Researcher: This site on a CARD domain-containing protein from Poeciliinae mixes exposed leucines with lysine, arginines, histidines and an aspartate. How does a nanobody cover the greasy parts while satisfying the charges beside them?

The target sequence is MNLVPVRPKFVEKVSEEILKRLLDDLLSDGVFNHSEIEGILQKNPIRADKARDTIDAVMNKGQRACRLMIKRLHHRDPTLSNQKKLNI

The starting nanobody is QVQLQESGGGLVQPGGSLRLSCSASGSISSIDVVGWYRQALGKQRELVANILKDGSTSYIDSVKGRFTISRDNAKNMVYLQMNSLKPEDTAVYFCNAKLIGGNVDEDDEDYWGQGTQVTVSS

Modeller: The structures are predictions, and every binding outcome is computed from their interfaces rather than measured. Numbering runs sequentially along each chain, with no antibody scheme.

The binder's CDR3 lies against the target helix carrying L68, K71 and R72. Binder D108 forms salt bridges with target K71 and R72, and binder K98 forms one with target D29. Alongside, framework residues L47 and I60 rest on target L27 and H34, respectively.

Researcher: Take the starting design as the parent sequence, replacing it whenever a mutant does better. What about L52R/I100L? L52 in CDR2 grazes target D29, G30 and R64, while I100 in CDR3 packs against target L68 and K71.

Modeller: Predicted binding is much weaker. No reliable pose emerges, and this pair alone cannot separate the two effects.

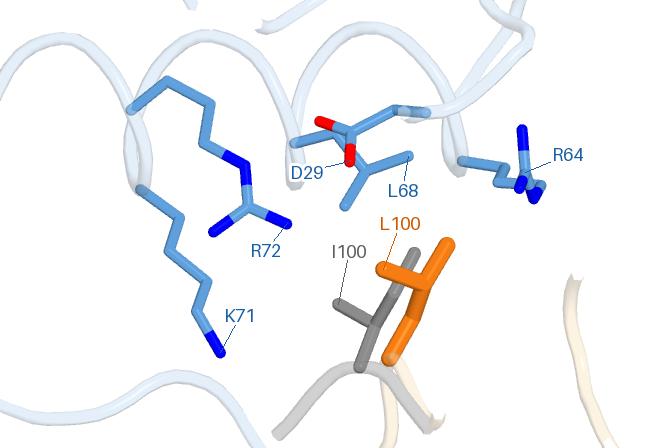
I100L overlaid on the parent pose near target L68 and K71, with the old side chain gray, the new one orange and target residues blue, as in all close-ups. Dashes in these pictures mark polar contacts in a single prediction; the description keeps to bonds found in a majority of the models.

Researcher: And V33R/L52H? Here the other position is V33 in CDR1, which rests against target D29.

Modeller: This mutant is far less likely to bind, by the model, and its placement is uncertain. Arginine could in principle pair with D29, but may be too long for a space that valine fills.

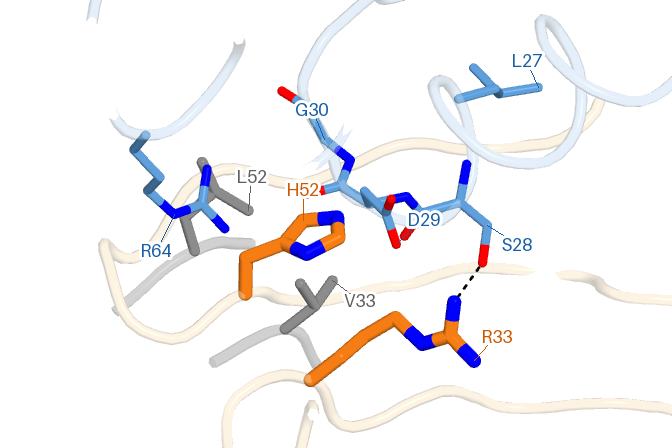
V33R/L52H beside target D29, G30 and R64.

Researcher: What does L52R do alone, given the leucine's light contact?

Modeller: It is predicted to be strongly deleterious. Without a dependable pose I can only infer the cause: this spot may suit leucine's size and neutrality, and arginine would bring positive charge near target R64.

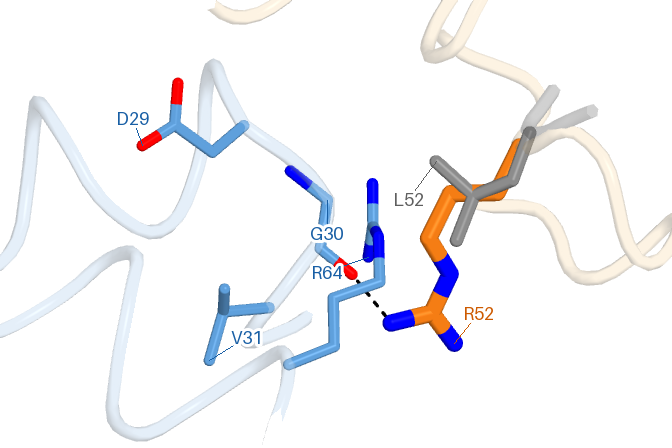
L52R near target D29, G30 and R64.

Researcher: How about D32K/L52F? Binder D32, in CDR1, has no stable contact with the target.

Modeller: The modelled interaction gets weaker, with no settled pose. Phenylalanine keeps position 52 hydrophobic, but either its bulk or the charge reversal at 32 could be responsible.

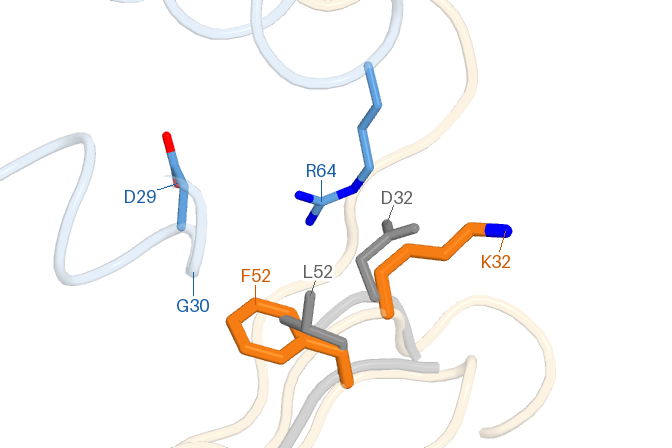
D32K/L52F overlaid on the parent pose, showing target D29, G30 and R64.

Researcher: I100K/D108E alters both the packing on target L68 and K71 and the salt bridges to K71 and R72. What happens?

Modeller: The pair is expected to reduce affinity. The nanobody sits differently: K100 finds no steady partner, and E108 lies against target K71 and hydrogen-bonds to target H75, without the old salt bridges. Keeping the negative charge is apparently not enough when the hydrophobic contact also goes.

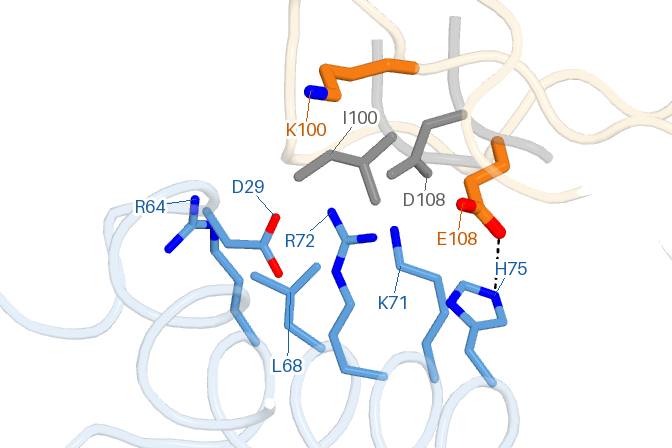
I100K/D108E with target L68, K71, R72 and H75.

Researcher: What if L52F comes with N103Q? That CDR3 asparagine only brushes target K71.

Modeller: Predicted binding is weaker. The model cannot place the binder confidently, so the contacts offer no explanation.

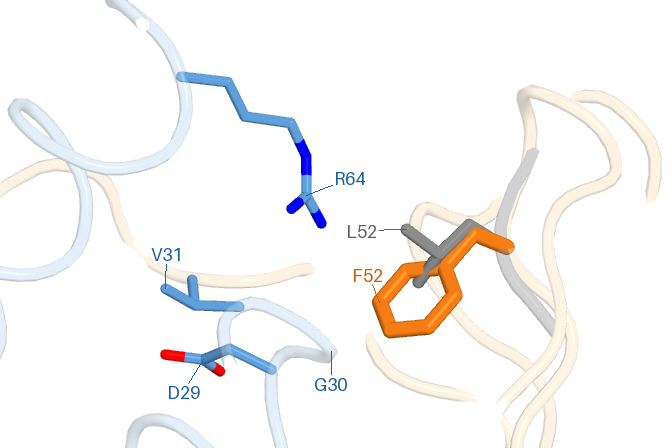
L52F from L52F/N103Q, overlaid on the parent pose near target D29, G30 and R64.

Researcher: And L52F/D108S? D108 pairs with target K71 and R72, but also sits near the like-charged D29.

Modeller: This one is less likely to bind, by the model, and has no firm pose. Serine would remove the repulsion along with both salt bridges. Still, all three mutants containing L52F fall behind, which casts suspicion on the phenylalanine without isolating it.

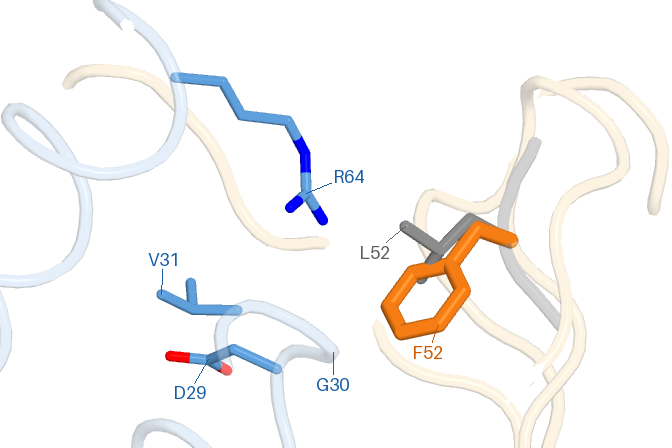
L52F from L52F/D108S, overlaid on the parent pose near target D29, G30 and R64.

Researcher: I100L alone swaps one isomer for another against target L68 and K71. How does it fare?

Modeller: The modelled interaction gets much weaker, and no convincing pose remains. Size and hydrophobicity hardly change, so shape probably matters. Isoleucine branches next to the backbone, which may both fit this surface and steady the loop.

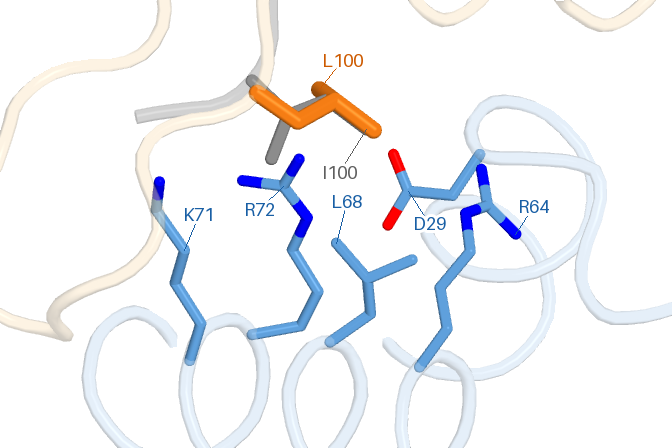
I100L beside target L68 and K71.

Researcher: What about L52A/V104L? It trims the lightly touching leucine and enlarges V104 in CDR3, which packs against target K71 and Q83.

Modeller: The combination is predicted to be deleterious. Its pose is unresolved, leaving lost contact at 52 and crowding at 104 both possible.

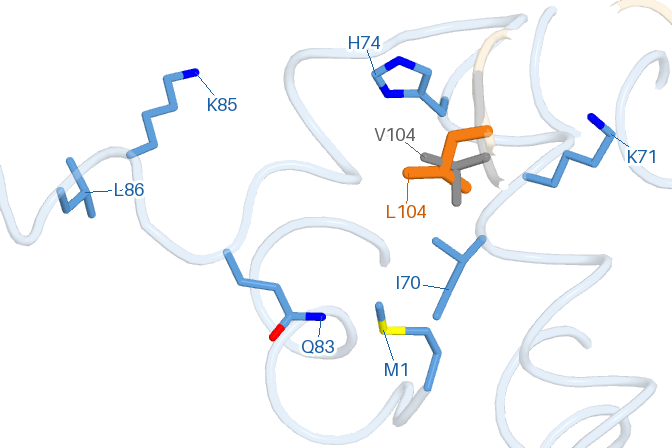
V104L from L52A/V104L, near target K71, H74 and Q83.

Researcher: Suppose I100L is joined by S29A, at a CDR1 serine with no lasting target contact?

Modeller: Predicted binding is far weaker, again without a trustworthy pose. That resembles I100L alone, so the alanine shows no sign of compensating.

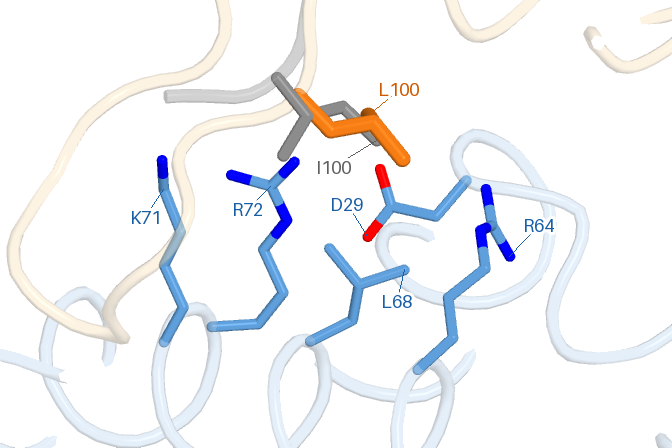
I100L from S29A/I100L, overlaid on the parent pose near target L68 and K71.

Researcher: I100T/V104K puts polar side chains at two positions that pack against target K71. What follows?

Modeller: It is expected to reduce affinity sharply. No pose is well supported. Threonine keeps isoleucine's branching but offers less hydrophobic surface, and the new lysine might repel K71.

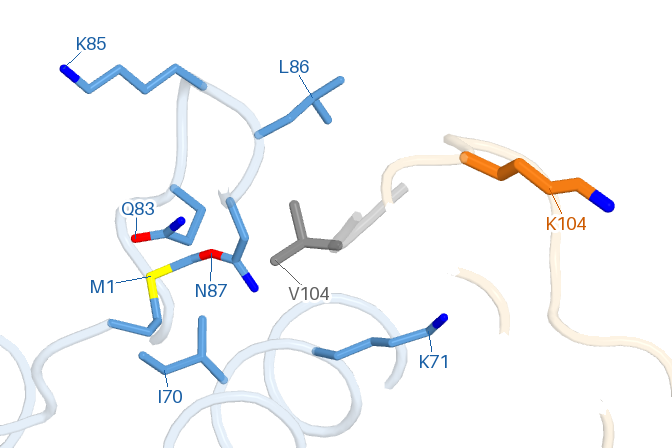
V104K from I100T/V104K, overlaid on the parent pose near target K71 and Q83.

Researcher: And L52P/S58D, both in CDR2? Like L52, S58 makes only glancing contact, in its case with target N33.

Modeller: The modelled interaction gets weaker, and the binder's position is unclear. Proline could distort the backbone, though the aspartate's share is unknown.

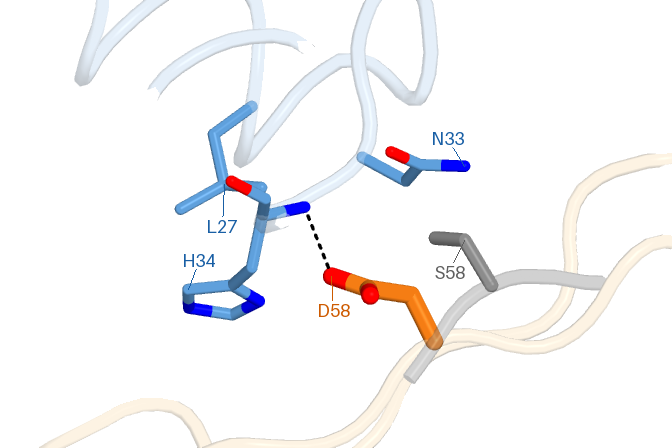
S58D from L52P/S58D, near target N33 and H34.

Researcher: What does V104L do by itself, where valine meets target K71 and Q83?

Modeller: The nanobody becomes less likely to bind, by the model, with no assured pose. I infer that a compact side chain suits this position, which also fits the lysine mutant.

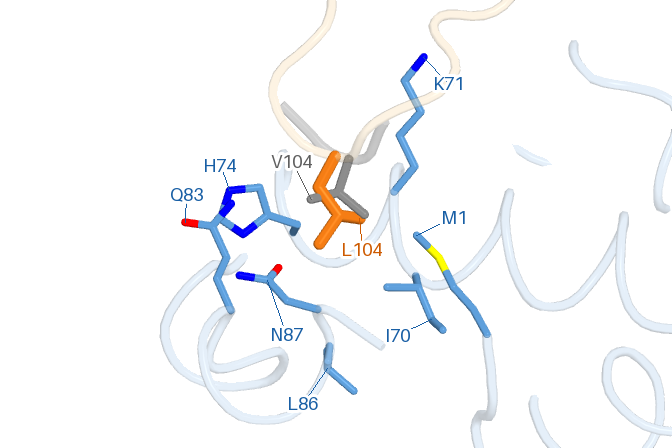
V104L beside target K71, H74 and Q83.

Researcher: How about I100T/N103E? It changes the isoleucine on target L68 and K71 and makes the asparagine skimming K71 acidic.

Modeller: That is predicted to be highly deleterious. There is no credible pose to inspect, and any attraction between glutamate and K71 does not appear to offset the rest of the change.

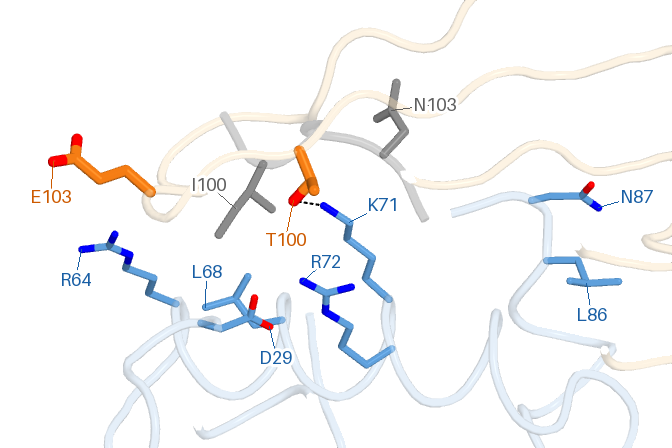
I100T/N103E with target L68, K71 and R72.

Researcher: What about G101K/G102Y in CDR3? The G101 backbone hydrogen-bonds to target K71, and G102 lightly touches target R67 and K71.

Modeller: Predicted binding is stronger, and this mutant becomes the parent sequence. K101 keeps the backbone bond. Y102 packs against target R64, R67 and L68 and hydrogen-bonds to R64, while binder I100 loses its contact with K71. A tyrosine ring can cover leucine and the flat faces of arginines, so it plausibly contributes, but neither substitution is tested alone.

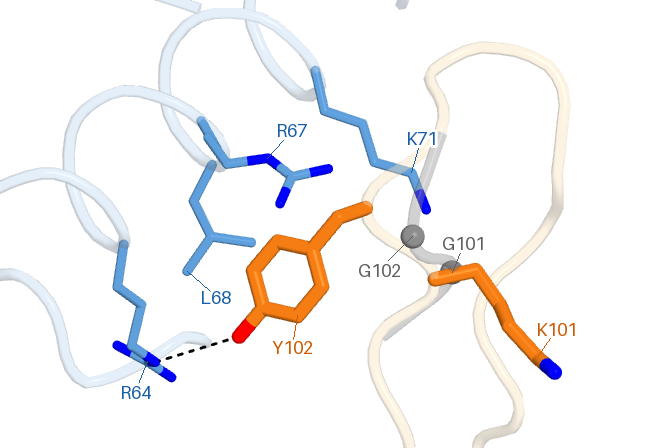
G101K/G102Y against target R64, R67, L68 and K71.

Researcher: On that background, what does N50F do? This CDR2 asparagine hydrogen-bonds to the backbone of target L27.

Modeller: It is expected to enhance affinity greatly, and joins G101K/G102Y in the parent sequence. F50 gives up the hydrogen bond and packs against target G30, N33 and H34. Binder L47 gains packing and a backbone hydrogen bond with H34, and binder S58 now bonds to the H34 backbone. The ring probably fills space left open by glycine's lack of a side chain, helping its neighbours settle around the histidine.

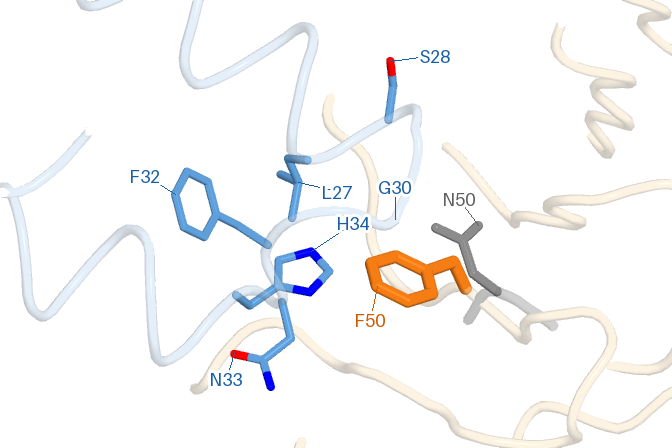
N50F near target L27, G30, N33 and H34.

Researcher: And D105Q? In the current parent sequence, this CDR3 aspartate lies against target L86.

Modeller: The modelled interaction gets much weaker. Q105 holds no steady target contact. Losing one contact with leucine hardly explains so large an effect; the aspartate may also shape the loop or favour approach to this basic surface.

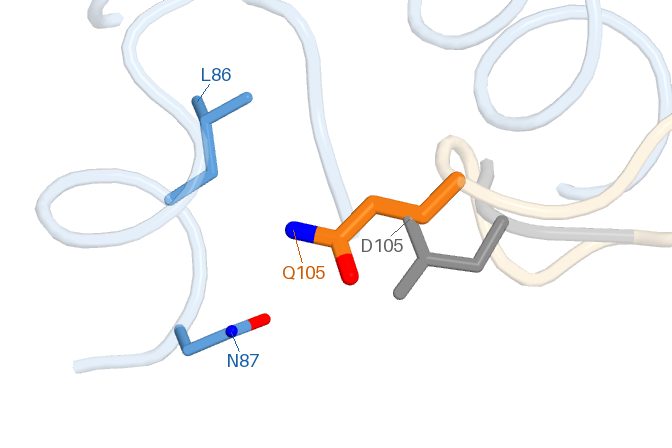
D105Q near target L86 and N87.

Researcher: What about Y59R in CDR2? The tyrosine hydrogen-bonds to target H34 through its backbone.

Modeller: That mutant is much less likely to bind, by the model, and lacks a reliable pose. Arginine has the same backbone groups, so the contact does not explain it. Perhaps the ring holds this stretch of the nanobody in position.

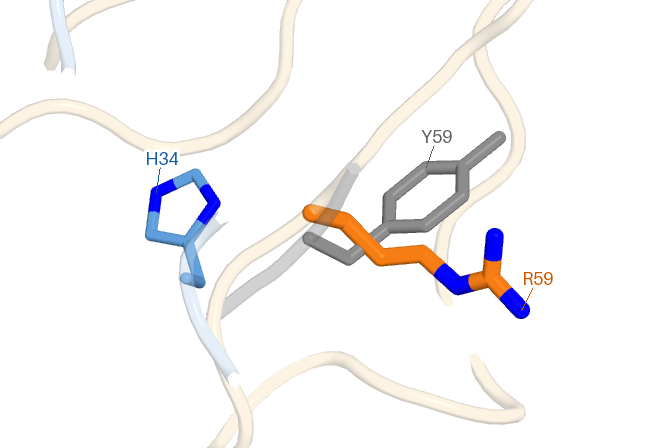
Y59R overlaid on the parent pose beside target H34.

Researcher: Which design comes out best overall?

Modeller: The one carrying N50F/G101K/G102Y. Its predicted binding is far stronger than the starting design's, though confidence in the interface is only moderate.

Its sequence is QVQLQESGGGLVQPGGSLRLSCSASGSISSIDVVGWYRQALGKQRELVAFILKDGSTSYIDSVKGRFTISRDNAKNMVYLQMNSLKPEDTAVYFCNAKLIKYNVDEDDEDYWGQGTQVTVSS

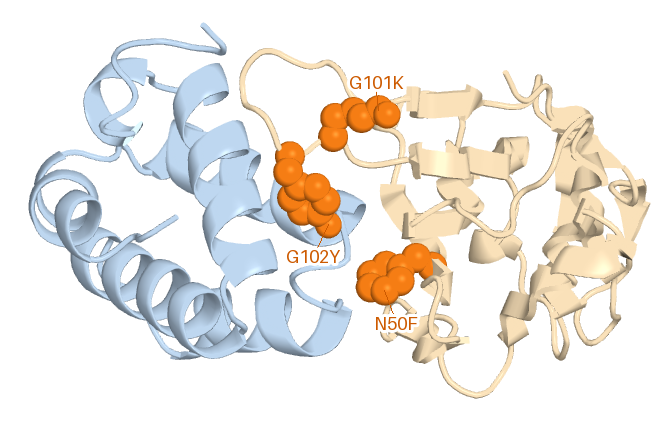
The final complex, with the target pale blue, the binder pale orange and side chains that differ from the start as orange spheres.

Researcher: So what does this target want from a binder?

Modeller: The predictions favour aromatic cover on two patches. Binder F50 lies over target G30, N33 and H34, with binder L47, S58, Y59 and I60 gathered around that histidine. Binder Y102, introduced together with K101, covers target R64, R67 and L68.

They also favour closely fitted hydrophobic side chains: isoleucine at binder position 100, against target D29 and L68, and valine at 104, against target K71, H74 and Q83. The modelled salt bridges use a lysine at 98 for target D29 and an aspartate at 108 for target K71 and R72.

The predictions argue against even a leucine at 100 or 104, and against arginine at 52, where no tested replacement appears in an improved mutant. They favour keeping binder L52, Y59 and D105, whose modest contacts may understate their importance.